Student: The target is the UPF0102 protein COU10_02535 from Candidatus Harrisonbacteria: MGKKETGNLGEMATSLYLKDLGWRILGANVRVPGGEIDIIAREAKTGVLVFVEVKTKSGDSRPGFKPEDLYRWKKVKTTRRSCQWYAGKFPKLLFRLGWRIDLVTVQVHQSPLTDYKKDCTISHYKNAV

The starting nanobody, numbered sequentially, is: QVQLVETGGGLVQPGGSLKLSCAASGSISSFTILGWYRQAPGKQRELVATMFSDGFTYSEDSVKGRFTISRDNAKNTVYLQMNSLKPEDTAVYYCNAERWWKSYSEYWGQGTQVTVSS

Predicted complex (target, then binder):
């Protein structure tokens, strides 16, 4: 299973996870000036616009995602720049509702995904940027 | 490429109403954002109202309660119902559409003039 296929599974699992939380998916794989945004969603109940960064690994690695993985935030600077460009299109709206960047990590245990709750381990880090 | 064409502008007295239409040359059902902007002489183009694909709508404070954005997917048309018009609403009104899937894309109409004058 290649890196591209693994990333696609992670983004699909994340989308299903967010929908189960009642979130509304507004966009995915959005190329903007300075980078790409993996998922754009509206958080249920709060209405906050959330840019979701997805990190995916495959296999039954016991370490999974470690706190050290979060220190790879160089991509986070690029992601933040892209999100700020996007958020700037609606400054008054986003000031009232707020926006943030979340990190979702996905460890894929089985493919193709039939039930992401069984096939994946998902961790959701709110406001991790 | 999607073309957007605005109609329904014109001259109207203060307190009057207009309904702007924005006809798209293709399907609007896949757009993340449909919106209306306006530009008065000597001013920057400003957002008037938007509608997100999830049903969320936003209107600027200056038009809230007076202007309503809506859509008809079968006709590929976006509307702006404008009530209780004021001279300050005089501007060229532009239709805008954005897609947030794969590639960011944005489309603009050429505008329709709205003039509110006694």
């Amino acid at each position: 299973m290649g890196k591209k296929e693994t990333g696609n599974l992670g983004e699909m699992a994340t989308s299903l996870y967010l929908k189960d939380l009642g979130w509304r998916i507004l966009g995915a794989n959005v190329r903007v000036p300075g980078g790409e945004i993996d998922i754009i969603a509206r958080e249920a109940k709060t209405g906050v616009l959330v840019f979701v960064e997805v990190k995916t690994k495959s296999g039954d690695s016991r370490p999974g995602f470690k706190p050290e993985d979060l220190y790879r935030w160089k991509k986070v600077k690029t992601t933040r720049r892209s999100c700020q460009w996007y958020a700037g299109k609606f400054p008054k709206l986003l000031f009232r509702l707020g926006w943030r960047i979340d990190l979702v990590t996905v460890q894929v245990h089985q493919s193709p995904l039939t039930d992401y709750k069984k096939d994946c381990t998902i961790s959701h880090y709110k406001n991790a940027v | 490429q999607v073309q957007l064409v605005e109609t329904g502008g014109g001259l109207v007295q203060p307190g009057g109403s207009l309904k702007l239409s924005c006809a798209a040359s293709g399907s609007i059902s896949s757009f993340t954002i449909l919106g209306w902007y306006r530009q008065a002489p000597g001013k920057q183009r400003e957002l008037v109202a938007t509608m997100f694909s999830d049903g969320f709508t936003y209107s600027e404070d200056s038009v809230k309660g007076r202007f309503t954005i809506s859509r008809d997917n079968a006709k590929n048309t976006v509307y702006l119902q404008m009530n209780s018009l004021k001279p300050e609403d005089t501007a060229v009104y532009y239709c805008n559409a954005e897609r947030w899937w794969k590639s960011y894309s944005e489309y603009w109409g050429q505008g329709t003039q709205v003039t509110v004058s006694s």

Tutor: All the structures and outcomes we discuss are computed predictions, and none is a measurement.

Student: What happens with the binder's Tyr58 to Trp and Glu106 to Phe?

Tutor: That mutant is a far poorer predicted binder. In the parent sequence, our best so far, Tyr58 in CDR2 rests on target Leu93, and Glu106 in CDR3 forms a salt bridge with target Lys89. The mutant cannot be placed reliably on the target. Added bulk or lost charge could be responsible.

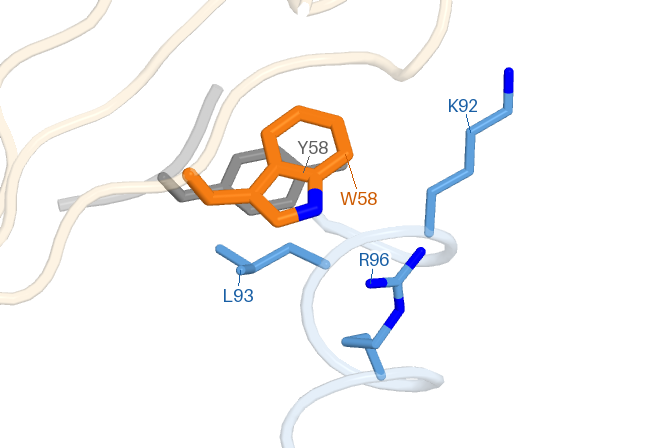
Tyr58 to Trp, with the old side chain gray, the new one orange, and target Lys92, Leu93 and Arg96 blue. These views use one predicted model apiece and draw its polar contacts as dashes; the text follows the consensus of the predictions, so the two can differ.

Student: And Phe56 to Gly, in CDR2?

Tutor: It makes a much poorer predicted binder. The phenyl ring lies against target Arg42, Leu93 and Leu97. Glycine has no side chain to cover that largely greasy patch, which probably explains why no convincing complex emerges.

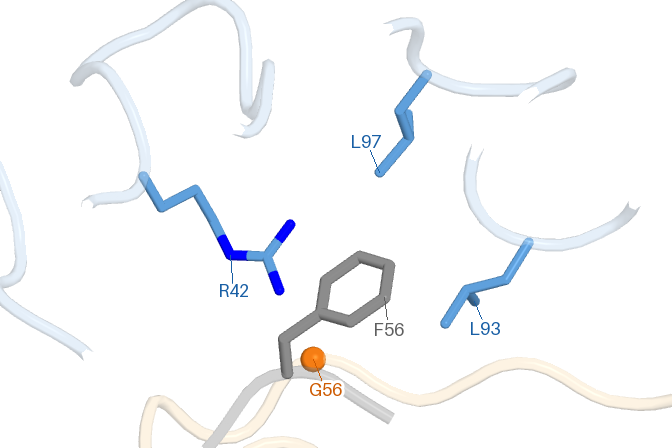
Phe56 to Gly, with target Arg42, Leu93 and Leu97.

Student: What about Tyr104 to Arg, in CDR3?

Tutor: Again a far poorer predicted binder, with no dependable placement. Tyrosine nestles against target Trp85, Tyr86 and Lys89, hydrogen-bonds to that lysine, and pairs its backbone with target Arg31. Arginine would bring positive charge near two basic residues, so repulsion is plausible.

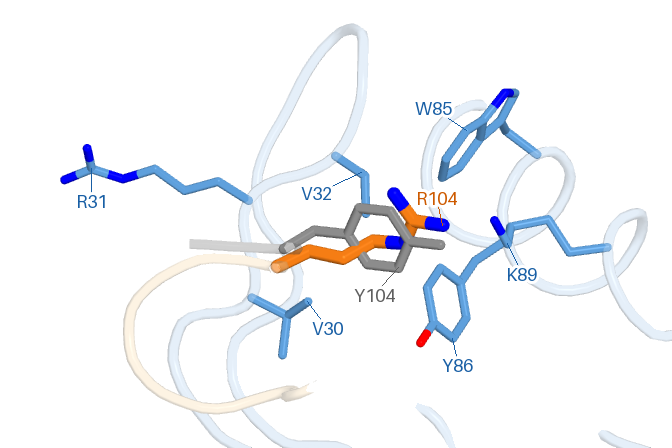
Tyr104 to Arg, with target Arg31, Trp85, Tyr86 and Lys89.

Student: How does Asp54 to Tyr fare?

Tutor: It is a much poorer predicted binder. This CDR2 aspartate sits against target Arg24 and Leu26 and forms a salt bridge with target Arg42. The mutant has no trustworthy fit, suggesting that this basic spot prefers a small acid to a large neutral ring.

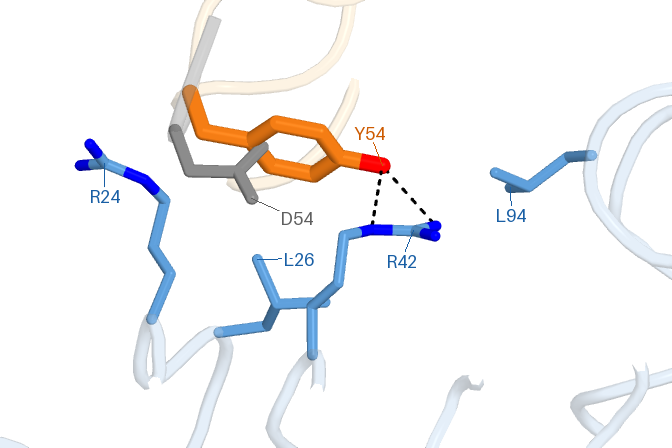
Asp54 to Tyr, with target Arg24, Leu26 and Arg42.

Student: What does Tyr104 to Leu do?

Tutor: It gives a comparable predicted binder, so the parent sequence stays. Leucine still touches target Trp85 and Tyr86 but lacks tyrosine's hydrogen bonds. Elsewhere, binder Glu98 gains a hydrogen bond to target Tyr86, while binder Trp101 and Lys102 lose theirs to target Leu26 and Arg31, respectively. Hydrophobic contact seems to be enough at position 104.

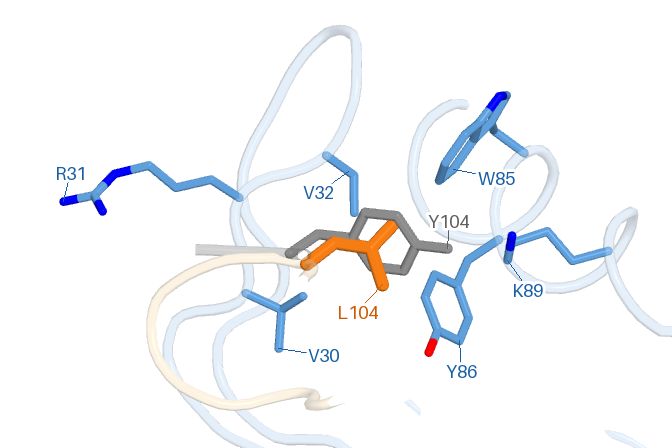
Tyr104 to Leu, with target Arg31, Trp85, Tyr86 and Lys89.

Student: And Trp100 to Phe with Tyr104 to Phe?

Tutor: The pair yields a far poorer predicted binder, with no reliable complex. Trp100 in CDR3 reaches target Leu26, Ile40, Leu49 and Tyr86, hydrogen-bonding to that tyrosine and, through its backbone, to target Ala28. Phenylalanine may fill this hydrophobic site less well, but both edits remove a hydrogen-bonding group, and their effects cannot be separated.

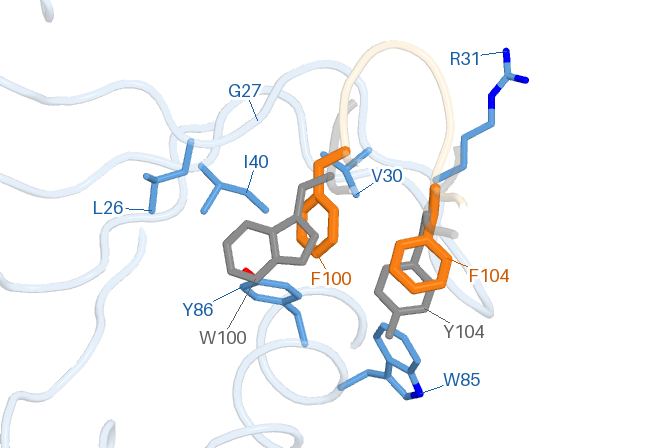
Trp100 to Phe and Tyr104 to Phe, with target Leu26, Ile40, Trp85 and Tyr86.

Student: What about Ile33 to Leu with Ser103 to Gly?

Tutor: This is a better predicted binder, and both edits enter the parent sequence. In CDR1, Leu33 meets target Phe90 as isoleucine does. In CDR3, serine's hydrogen bond to target Arg31 gives way to a backbone bond between Gly103 and target Asn29. Binder Lys102 and Tyr104 lose their backbone bonds to that arginine, while binder Phe52 gains contact with target Leu26, and binder Tyr104 with target Val30. Glycine's flexibility may let the loop resettle, though neither edit can be credited alone.

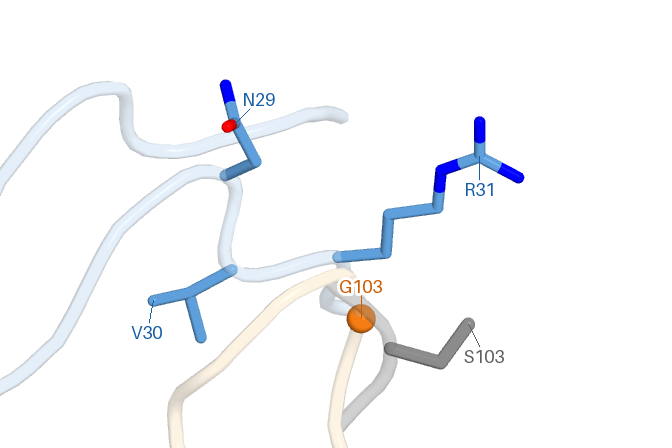
Ser103 to Gly, with target Asn29, Val30 and Arg31.

Student: How does Trp101 to Leu turn out?

Tutor: As a much poorer predicted binder. This CDR3 tryptophan lies along target Ile25 through Ala28 and hydrogen-bonds to the backbone of target Leu26. Leucine offers neither a broad flat face nor a side-chain donor, which may be why its placement becomes uncertain.

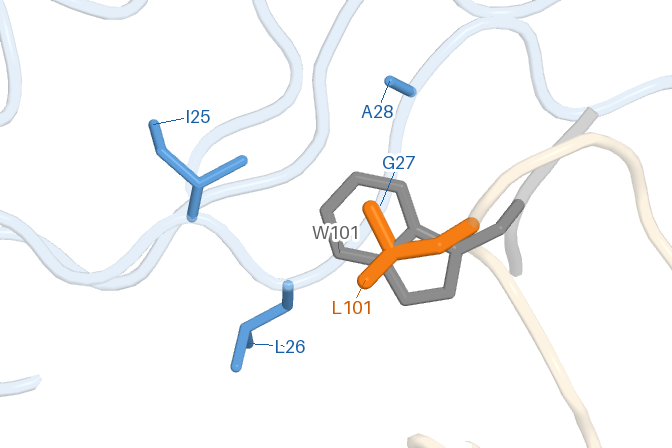
Trp101 to Leu, with target Ile25, Leu26, Gly27 and Ala28.

Student: And Trp100 to Ser with Glu106 to Asp?

Tutor: A far poorer predicted binder results, without a credible bound arrangement. Serine is presumably too small to replace tryptophan against target Leu26, Val30, Ile40, Leu49 and Tyr86. Aspartate keeps glutamate's charge but has less reach toward target Lys89, so either edit could contribute.

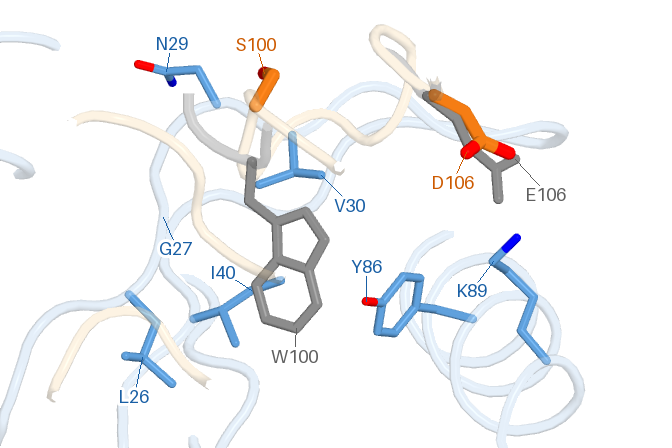
Trp100 to Ser and Glu106 to Asp, overlaid on the parent's pose, with target Leu26, Ile40, Tyr86 and Lys89.

Student: What comes of Phe56 to Met?

Tutor: An about equally good predicted binder, and the edit is not kept. Methionine touches target Arg42 and Leu97, just as phenylalanine now does. Alongside the glycine mutant, this suggests a need for hydrophobic bulk, though not necessarily a ring.

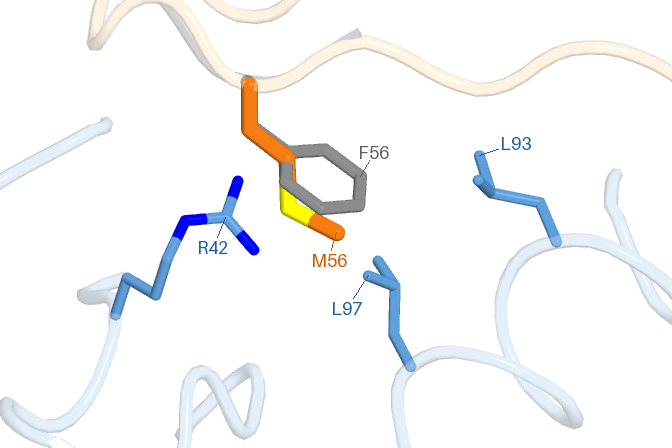
Phe56 to Met, with target Arg42, Leu93 and Leu97.

Student: And Thr32 to Ser, in CDR1?

Tutor: That makes a better predicted binder and becomes the parent sequence. Serine keeps the hydrogen bond to the backbone of target Leu26 but, lacking threonine's methyl, no longer presses against that residue. Binder Phe52 gains target Arg42 and leaves target Leu93, while binder Glu98 loses touch with target Phe90. These shifts don't clearly explain the gain.

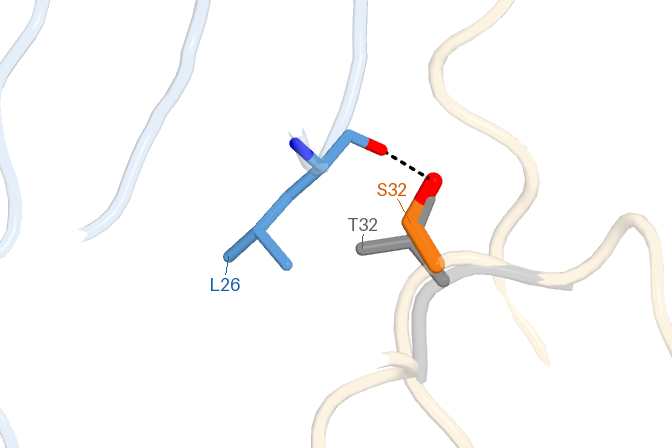
Thr32 to Ser, with target Leu26.

Student: What about Glu98 to Ile with Gly103 to Ser?

Tutor: This mutant is a much poorer predicted binder, and its position on the target is unresolved. Glu98 in CDR3 hydrogen-bonds to target Tyr86 and forms a salt bridge with target Lys89; isoleucine's side chain can do neither. Restoring serine might also disturb the backbone bond between Gly103 and target Asn29, so the cause stays open.

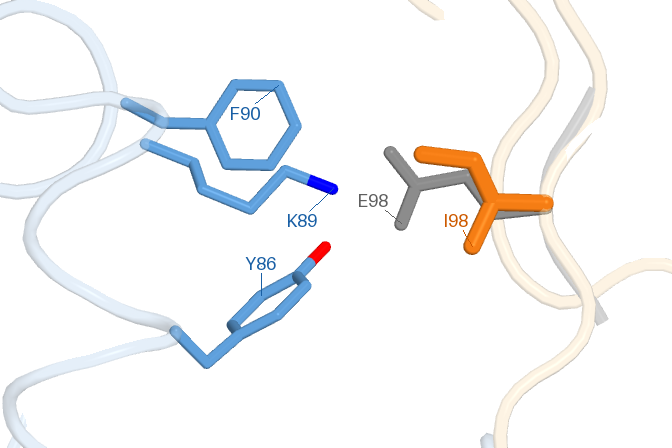
Glu98 to Ile, overlaid on the parent's pose, with target Tyr86, Lys89 and Phe90.

Student: How does Tyr58 to Asp do?

Tutor: As a predicted binder it is roughly level, so the parent sequence stands. Tyrosine leans on target Leu93 and Arg96. Aspartate keeps the leucine contact, joined by binder Thr50, and forms a salt bridge with the arginine. But binder Asp61 loses its own bridge to that arginine, so the changes may cancel.

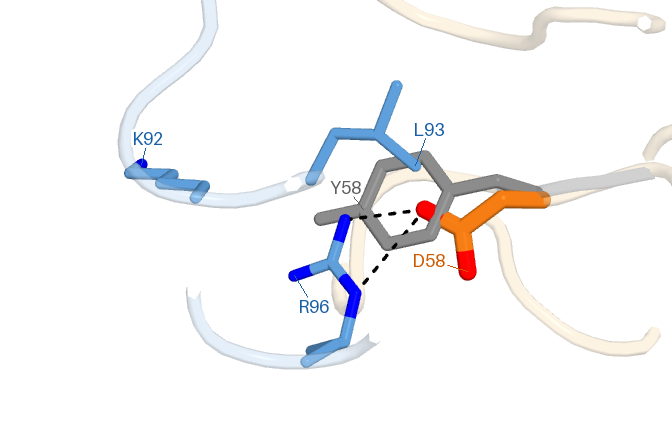
Tyr58 to Asp, with target Lys92, Leu93 and Arg96.

Student: And Thr50 to Ala together with Tyr58 to Asp?

Tutor: It is also a comparable predicted binder, and neither edit is kept. In CDR2, Thr50 only grazes target Leu93, and alanine just brushes target Leu94. Asp58 retains tyrosine's partners and again bridges to target Arg96. Other contacts are traded, apparently evenly: for example, binder Leu47 gains target Leu93, while binder Glu98 and Trp101 lose hydrogen bonds.

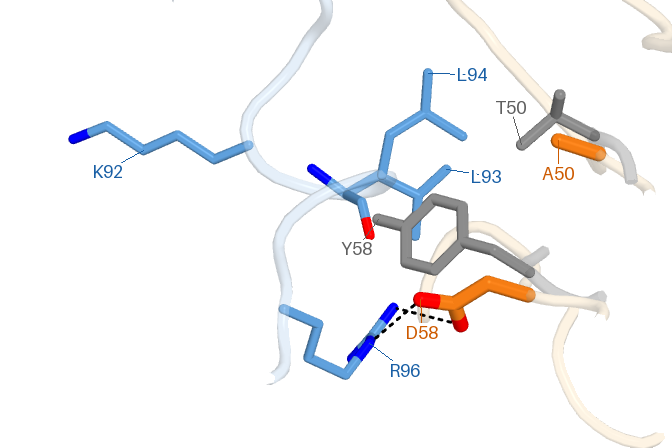
Thr50 to Ala and Tyr58 to Asp, with target Leu93, Leu94 and Arg96.

Student: What about Phe52 to Tyr with Phe56 to Tyr?

Tutor: They give a far poorer predicted binder that has no well-defined fit. Both CDR2 rings lie against target Arg42 and Leu97, and Phe52 also meets target Leu26. Burying a polar hydroxyl among leucines could be costly at either position.

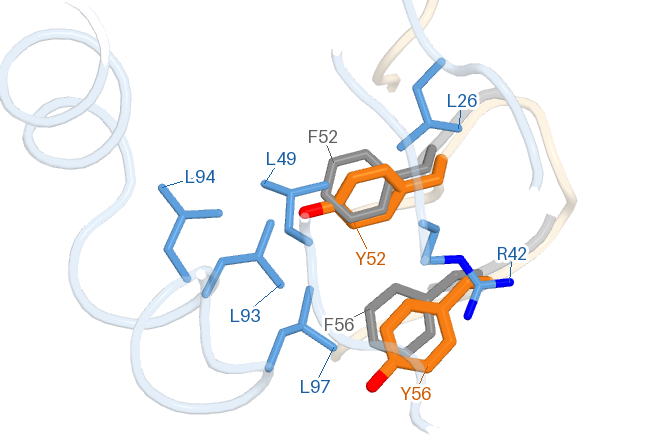
Phe52 to Tyr and Phe56 to Tyr, with target Leu26, Arg42 and Leu97.

Student: Which design is best overall?

Tutor: The one carrying Thr32 to Ser, Ile33 to Leu and Ser103 to Gly. It is a far better predicted binder than the start, with moderate confidence in its modelled interface: QVQLVETGGGLVQPGGSLKLSCAASGSISSFSLLGWYRQAPGKQRELVATMFSDGFTYSEDSVKGRFTISRDNAKNTVYLQMNSLKPEDTAVYYCNAERWWKGYSEYWGQGTQVTVSS

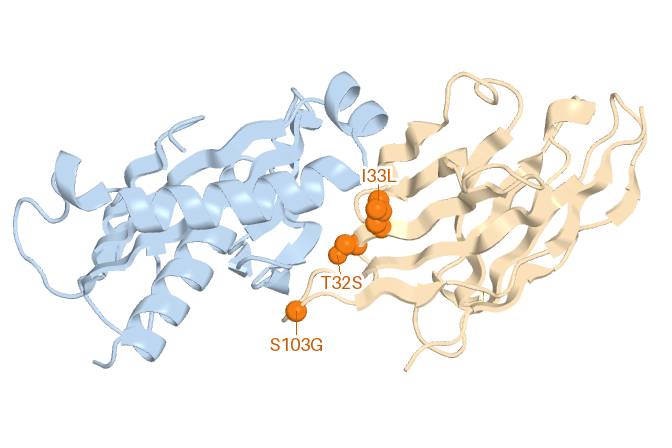
The whole final complex, with the target pale blue, the binder pale orange, and side chains that differ from the start as orange spheres.

Student: So what does this target want from a binder?

Tutor: The predictions favor hydrophobic contacts bordered by acids. In CDR3, they favor Trp101 along target Ile25 through Ala28, and tyrosine or leucine at 104 against target Tyr86. Trp100 in its hydrophobic site, and Glu98 and Glu106 facing target Lys89, also look worth keeping, though that evidence comes from paired edits. In CDR2, they favor Asp54 opposite target Arg42, flanked by Phe52 and by phenylalanine or methionine at 56. A small serine suits binder position 32, and Leu33 and Gly103 are favored as a pair, while 50 and 58 tolerate some change.

The predictions argue against putting positive charge at binder position 104, stripping the side chain from 56, shrinking the tryptophans, swapping those acids for bulky neutral residues, or adding hydroxyls to both CDR2 phenylalanines.